The target is an acyl carrier protein from Sphingomonadales, a member of the family of small proteins that hold growing acyl chains during biosynthesis. The binder, a 125-residue nanobody, sits on a mostly helical face of it.

Target sequence: MPVVTIEQLGEIVRDVFDDEVAEITEETTARDVEGWDSLNHIRFMVTVEQRFNVRFTSREVESLHNVGDLLKALNSKSPS

Starting nanobody: QVQLVESGGGSVQAGGSLRLSCAASGSISDNFIWGWFRQAPGKEREGVAALHDGRGLYYYANSVKGRFTVSLDNAKNTVYLQMNSLKPEDTALYYCAAQRIRRTGSTVTPLEVYWGQGTQVTVSA

Predicted structure:
Amino acid sequence: MPVVTIEQLGEIVRDVFDDEVAEITEETTARDVEGWDSLNHIRFMVTVEQRFNVRFTSREVESLHNVGDLLKALNSKSPS
Amino acid sequence: QVQLVESGGGSVQAGGSLRLSCAASGSISDNFIWGWFRQAPGKEREGVAALHDGRGLYYYANSVKGRFTVSLDNAKNTVYLQMNSLKPEDTALYYCAAQRIRRTGSTVTPLEVYWGQGTQVTVSA
């Protein structure tokens, strides 16, 4: 699997949360994104798992505090 | 097509416990994201806990982590919220929600969202 990029994650964020103007950086948190609620949080994670063919435990998800953490976790699961 | 009915609310002293139930009826599939929300008077509604029944993914608001547990009984189509170590600030009207999703290729599409009418939880000091 190729290296996951912040641009790819940004596309998913904009799609899941319908926030077409959101600029996503590694420091972006759930509070920075309009429409990020509990249901959409779960749908976002399911979408990420399906898009990149990876699996997260709830423990792993709890350790992710921003997009940068997610990006690092995705790339650690995806040896190139 | 799906109806959600909450129960189990009531009054309890701080430190106590309550278990909320949300029974779903109608055409139920296994591709739902379930959630509990609450709204205190004068405040905006907030998500408290959520889960996906097929993936075992959970969400808890920071204010309730370690105290609340969400679970699903698929045989009864019922979602529970176990609330322990209750505090006065947990006083609110609690709502159950269910969002149907469809997975197609690499896309997860949101479909209908169903809401219950709510159950009151009151925690006295």

Numbering runs sequentially along each chain, with no antibody scheme. The site centers on the target's hydrophobic L39, I42 and V46, bordered by polar and charged residues including R43, E49, Q50 and S58. All structures here are predictions, and shifts in binding reflect a computational model's judgment of them, with nothing measured. Each trial alters the parent sequence, meaning the best design up to that point.

## Position 108

What does V108I do in CDR3? By the model, the nanobody is about as likely to bind as before. Valine lies against the target's R43, V46, T47 and Q50, and isoleucine keeps that arrangement apart from Q50. The extra carbon seems to fit without adding anything useful, so the starting design remains the parent sequence.

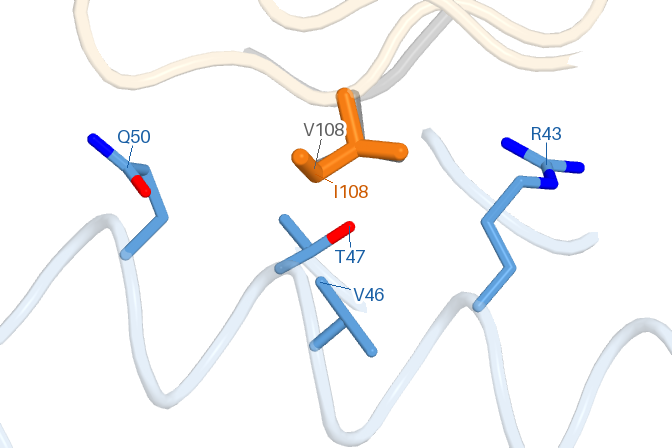
V108I beside the target's R43, V46, T47 and Q50, with the old side chain in gray, the new one in orange and target residues in blue. These views use one predicted model apiece and draw its polar contacts as dashes; the text follows the consensus of the predictions, so the two can differ.

## Position 103

How does R103M, also in CDR3, fare? The model finds this design far more likely to bind. Arginine rests against the target's Q50, whereas methionine reaches V46. The binder's R55 and L57 also meet V46, and that R55 gains a hydrogen bond to Q50, although V108 leaves the target's R43.

A flexible, uncharged side chain plausibly suits the hydrophobic V46 better, and it removes a positive charge from a face that has arginines of its own. R103M joins the parent sequence.

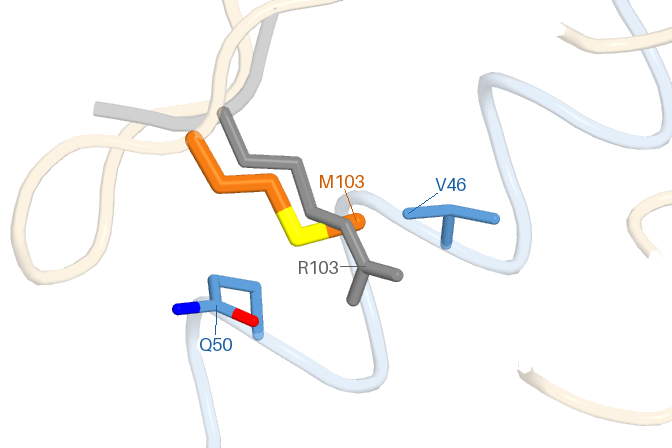
R103M with the target's V46 and Q50.

## Positions 50, 57 and 99

What happens with A50R, L57K and Q99W together? Binding becomes far less likely, by the model, which cannot place the nanobody reliably. In the parent sequence, A50 sits against the target's S38, L57 covers M45, V46 and E49, and Q99 grazes L39 and R43. Crowding or poorly accommodated charge could explain the loss, but no single change can be blamed, and none is kept.

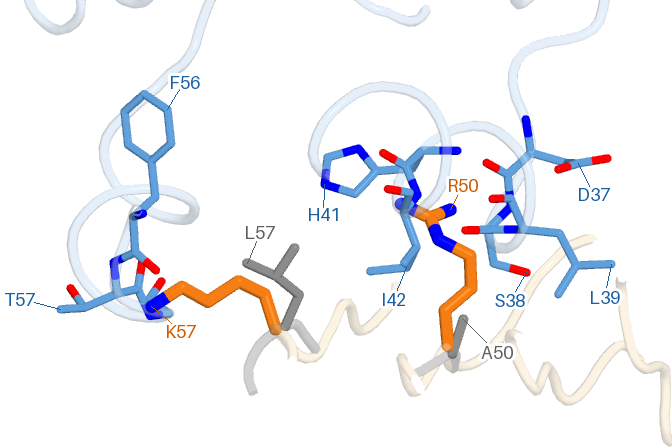
L57K and A50R laid onto the parent's pose, near the target's S38, I42, F56 and S58.

## Positions 99 and 111

Does pairing Q99M with L111V make a difference? The predicted chance of binding is essentially unchanged. Methionine settles against the target's L39 and R43, which glutamine only brushes, while position 111 has no lasting contact either way. The binder's V108 regains R43, including a backbone hydrogen bond, but loses Q50. The added contacts bring no clear benefit, and the parent sequence stands.

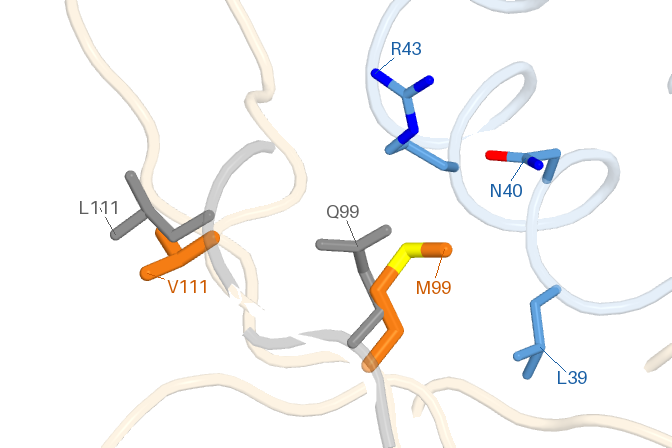
Q99M and L111V with the target's L39, N40 and R43.

## Positions 33 and 103

What comes of I33Y with M103A? By the model, the pair is much less likely to bind, and no dependable pose emerges. The binder's I33 nestles among the target's L39, I42 and R43, where a tyrosine ring may be too large. Alanine, meanwhile, is probably too short to replace methionine against V46. Either could be responsible, and both are dropped.

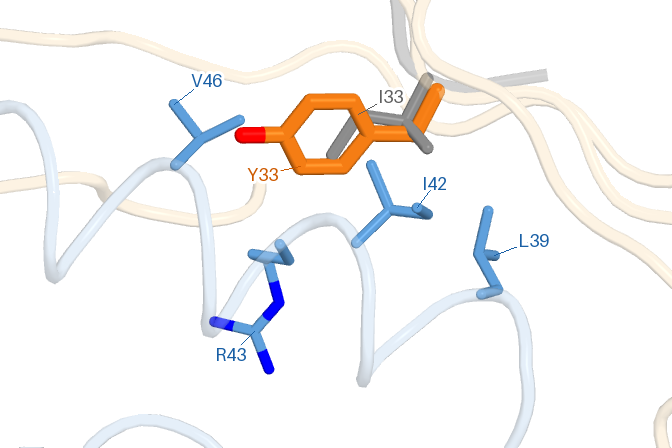
I33Y among the target's L39, I42, R43 and V46.

## Positions 52 and 58

How do H52F and Y58T play out in CDR2? Together they make the nanobody more likely to bind, by the model. Phenylalanine keeps histidine's contact with the target's V46 but offers a wholly nonpolar ring. Tyrosine only skims the target's I42 and S58, whereas threonine hydrogen-bonds to S58 through both backbone and side chain.

Nearby, the binder's A50 reaches I42 and L57 reaches T57. The binder's R55 gives up V46, Q50 and some close contact with E49, and bonds to the backbone of the target's F56. Both changes look chemically apt, though their shares cannot be separated, and both carry forward.

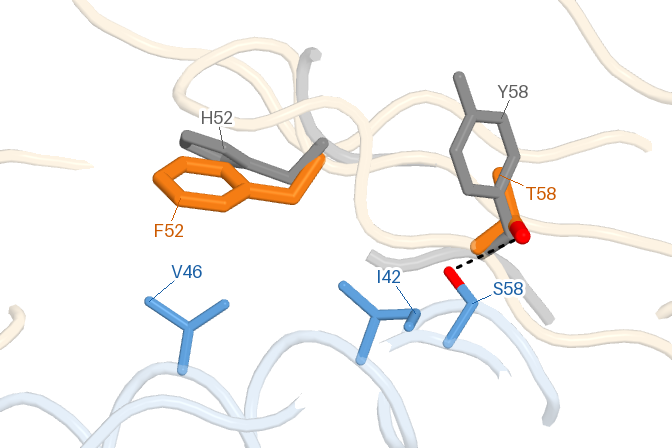
Y58T and H52F with the target's I42, V46 and S58.

## Positions 50, 57 and 108

What follows from A50Q, L57D and V108I? The design is far less likely to bind, in the model's view, and has no trustworthy placement. The binder's A50 fits against the target's S38 and I42, and L57 now lies across I42, T57, S58 and V61. Glutamine may crowd the first spot, and aspartate would put a charge in the largely nonpolar second. V108I is neutral on an earlier parent, making it the weaker suspect. The parent sequence is retained.

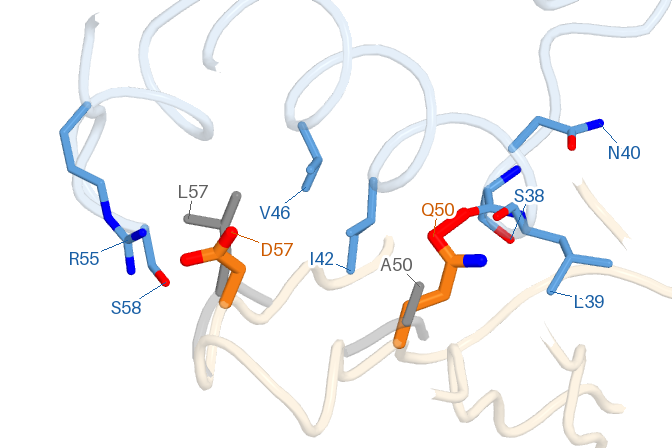
L57D and A50Q near the target's S38, I42, V46 and S58.

## Positions 35, 110 and 113

What is the effect of G35A, P110K and V113L? The model rates the combination as more likely to bind. Alanine's methyl group meets the target's L39, which glycine hardly reaches, and L113 makes light contact there where valine has nothing steady. Lysine preserves proline's contact with the target's R43 and adds a salt bridge to D18, though it brings like charges together near R43.

The salt bridge and the snugger fit around L39 may both help, but neither is tested alone. All three changes enter the parent sequence.

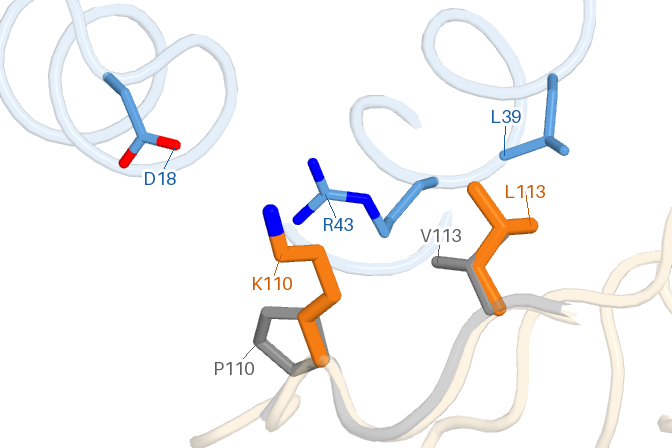
P110K and V113L with the target's D18, L39 and R43.

## Position 57

What does L57N do by itself? It leaves the nanobody far less likely to bind, by the model. Leucine spans the target's I42, T57, S58 and V61, and asparagine abandons that patch for a hydrogen bond to E49. The binder's Y59 also loses V61, and its R55 bonds to Q50 in place of the F56 backbone. A polar bond apparently cannot replace leucine's hydrophobic fit, so L57 stays.

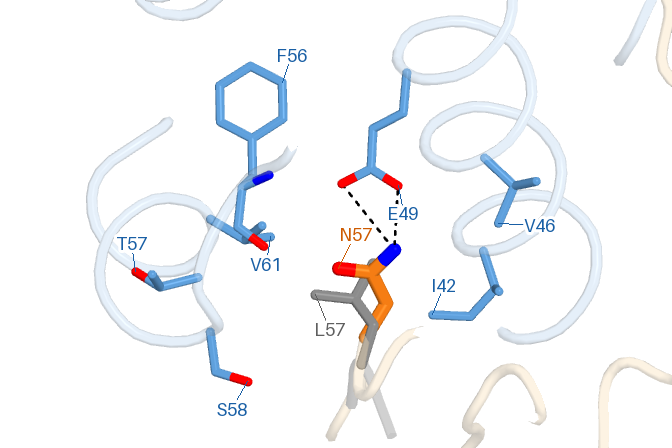
L57N with the target's I42, E49, T57, S58 and V61.

## Positions 56, 59 and 108

How does the model judge G56V, Y59R and V108T? It considers binding much less likely. The binder's Y59 spreads over the target's S38, H41, I42, V61 and E62, while arginine instead bonds to the L64 backbone and leans on H65. V56 firms up glycine's faint contact with S58 through a backbone hydrogen bond, and T108 keeps V46 and T47 while bonding to R43 and T47.

However, the binder's L57 slips off T57 and S58, and T58 loses its side-chain bond. Losing the broad tyrosine contact plausibly outweighs the new bonds, though this trial cannot isolate it. Nothing carries forward.

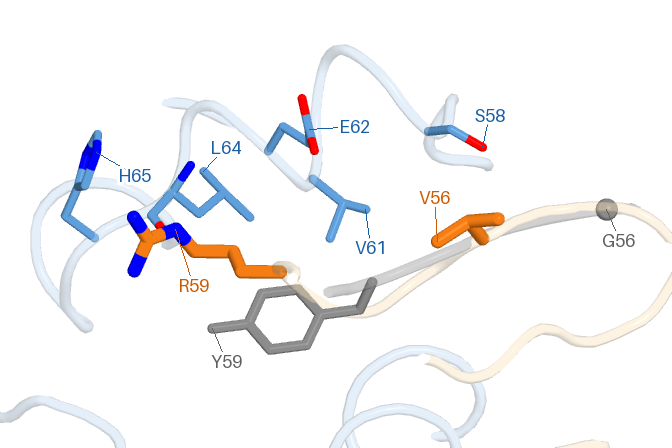
Y59R and G56V, with the old binder laid onto the new pose, near the target's S58, V61, E62, L64 and H65.

## Positions 33, 55 and 57

Where do I33R, R55K and L57G lead? The modelled likelihood of binding falls sharply, with no reliable pose. Arginine at 33 would bring charge to the target's L39 and I42, next to the positive R43. Lysine keeps the binder's charge at 55 but may not reproduce arginine's bonds to E49 and F56, and glycine removes the leucine side chain altogether. Any of these could hurt, and all are discarded.

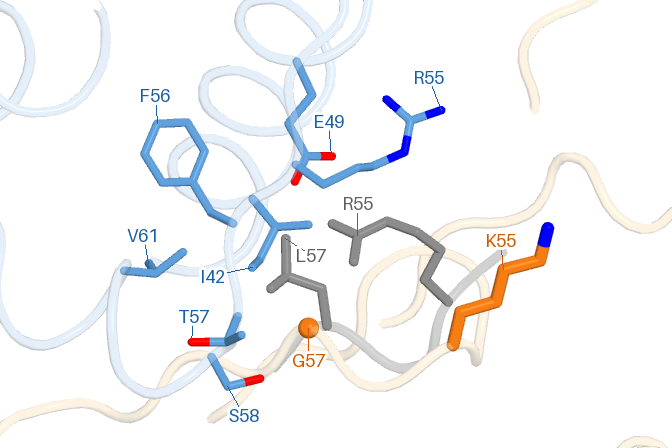
L57G and R55K laid onto the parent's pose, near the target's I42, E49, F56 and V61.

## Positions 55, 58 and 105

What about R55E, T58I and G105L? This variant is far less likely to bind, by the model, and its position on the target is unresolved. Glutamate would face the target's E49 with a like charge where arginine forms a salt bridge. Isoleucine lacks the hydroxyl that T58 offers the target's S58, and leucine might disturb the loop where G105 bonds to Q50 through its backbone. The causes remain entangled, and the parent sequence holds.

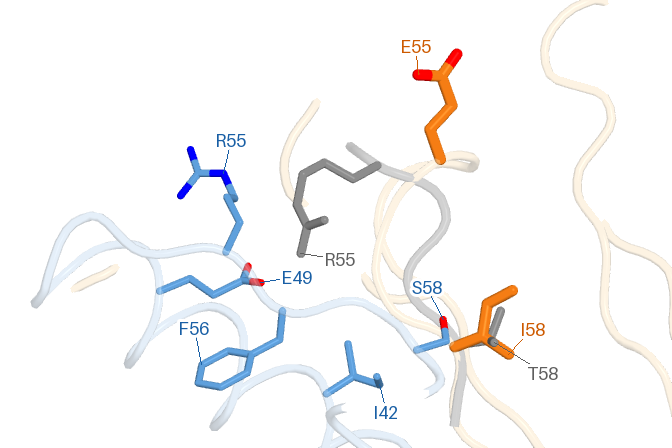
R55E and T58I laid onto the parent's pose, near the target's E49, R55, F56 and S58.

## Positions 57, 59 and 106

How do L57G, Y59H and S106Y work in combination? The model sees a much lower chance of binding and finds no convincing arrangement. Glycine and histidine both reduce the binder's coverage of the target's I42 and V61, which may be the main cost. The binder's S106 only grazes Q50 and R51, so its contacts say little about tyrosine there. These changes are set aside.

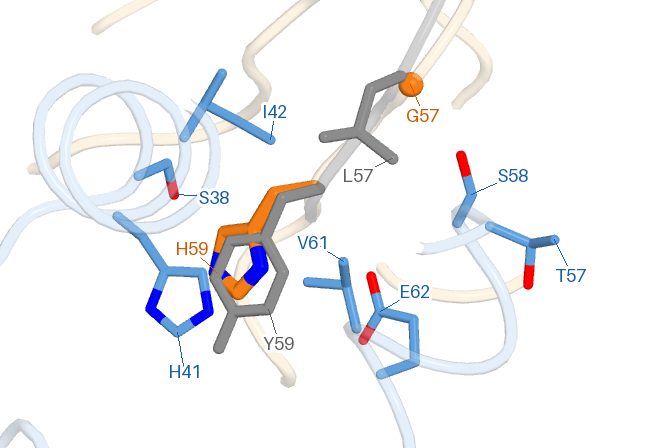
Y59H and L57G laid onto the parent's pose, near the target's H41, I42, V61 and E62.

## Positions 52, 56 and 57

What results from F52Y, G56Q and L57I? Binding is far less likely, according to the model. Tyrosine still meets the target's V46, and Q56 makes a backbone hydrogen bond to S58, but isoleucine retains only I42 from leucine's patch. The binder's I33 also loses L39, Y59 loses V61, and R55 switches from F56 to Q50. Leucine's shape may matter as well as its hydrophobicity, although the accompanying changes could contribute. None is adopted.

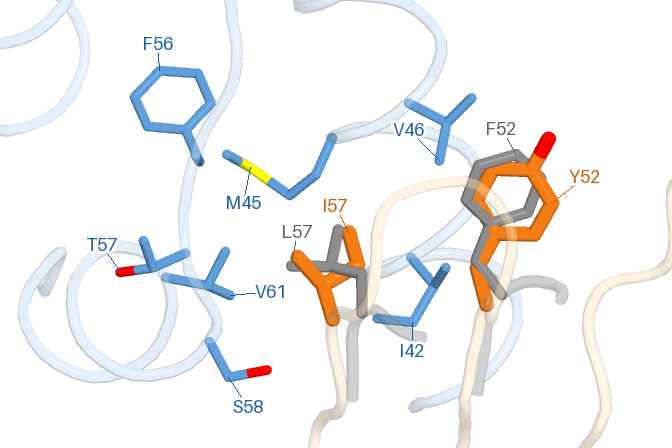
L57I and F52Y with the target's I42, V46, T57, S58 and V61.

## Positions 33 and 108

What do I33V and V108I do as a pair? They make the design less likely to bind, by the model. Valine at 33 still touches the target's L39, I42 and R43. Isoleucine at 108 keeps T47 and Q50 but loses V46, and the binder's I101 picks up R43. Since V108I alone is neutral on an earlier parent, a looser fit at 33 is plausible, but the contacts do not settle the cause. The parent sequence is unchanged.

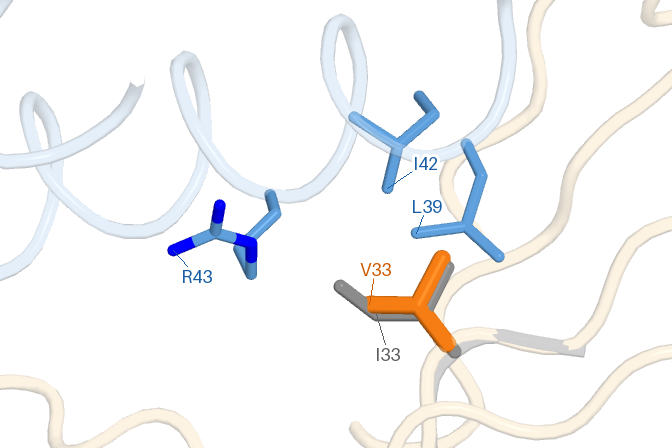
I33V with the target's L39, I42 and R43.

## Position 58

How does T58L fare alone? The model rates it less likely to bind. Leucine preserves the backbone hydrogen bond to the target's S58 but cannot make threonine's side-chain bond. The binder's G56 gains a backbone bond to S58, yet L57 loses I42 and T57, and R55 moves from F56 to Q50. The small hydroxyl-bearing side chain seems to help seat this loop, so T58 remains.

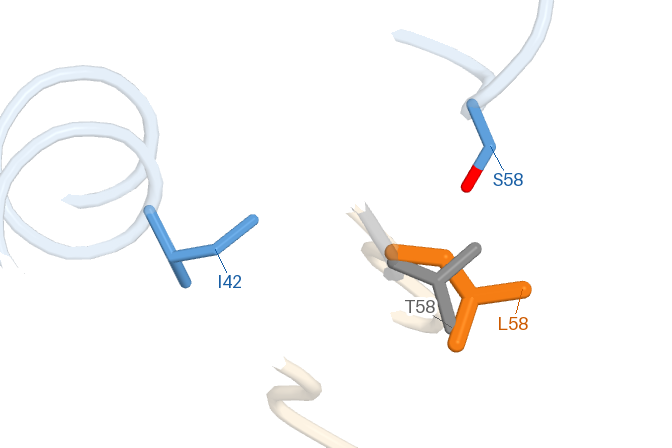
T58L with the target's I42 and S58.

## Position 55

What does R55Y do to the interface? By the model, the nanobody becomes far less likely to bind. Tyrosine lies against the target's V46, E49 and R55 and hydrogen-bonds to Q50, but the E49 salt bridge and the bond to the F56 backbone are gone. The binder's L57 shifts from I42 and T57 toward M45, and I33 loses L39. Arginine's bonds appear to be worth its closeness to the target's own R55, and it is kept.

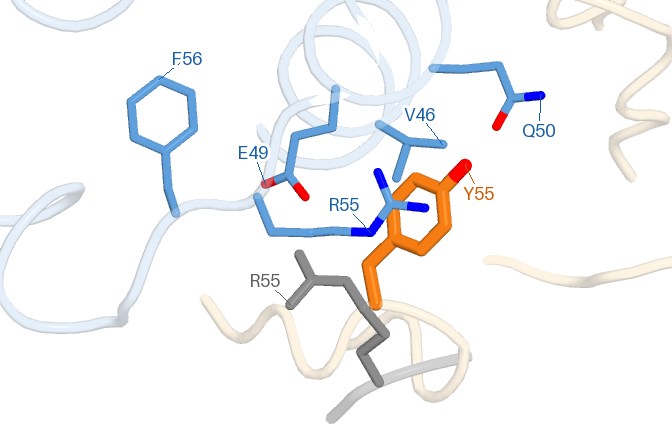
R55Y with the target's V46, E49, Q50, R55 and F56.

## The design and its target

The best design overall comes from the eighth trial and carries G35A, H52F, Y58T, R103M, P110K and V113L. By the model, it is far more likely to bind than the starting nanobody, and its interface is predicted with confidence.

Final sequence: QVQLVESGGGSVQAGGSLRLSCAASGSISDNFIWAWFRQAPGKEREGVAALFDGRGLTYYANSVKGRFTVSLDNAKNTVYLQMNSLKPEDTALYYCAAQRIRMTGSTVTKLELYWGQGTQVTVSA

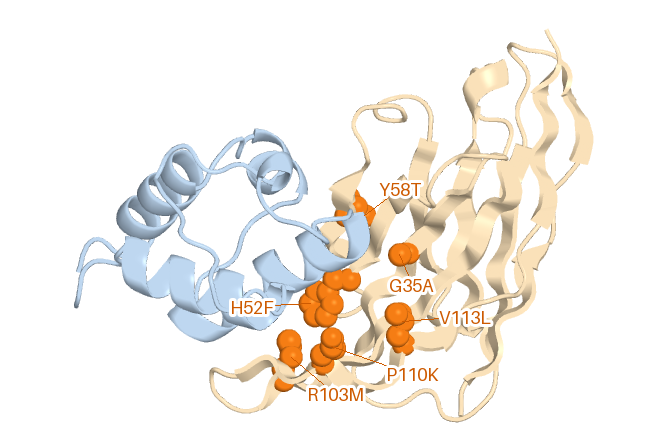
The whole final complex, with the target in pale blue, the binder in pale orange and side chains that differ from the start as orange spheres.

The predictions favor close nonpolar coverage of the target's L39, I42, V46 and V61. On the binder, I33, A35 and F37 surround L39, A50 fits against S38 and I42, F52 and V108 cover V46, and L57 and Y59 bridge I42 and V61. Position 103 does better with methionine than arginine, although M103 ends up against Q50, so removing the charge may matter more than any one contact.

Around that center, the model prefers specific polar partners: the binder's R55 for E49 and the F56 backbone, T58 for the target's S58, and K110 for D18. Single changes support L57, R55, T58 and M103 most directly, while the other preferences rest on combined changes or contacts alone.

The predictions argue against a polar residue at 57, or giving up the arginine at 55 or the hydroxyl at 58. More tentatively, they disfavor bulky or charged residues at 33 and 50 and replacing Y59. New hydrogen bonds do not appear to pay when they come at the expense of the hydrophobic fit.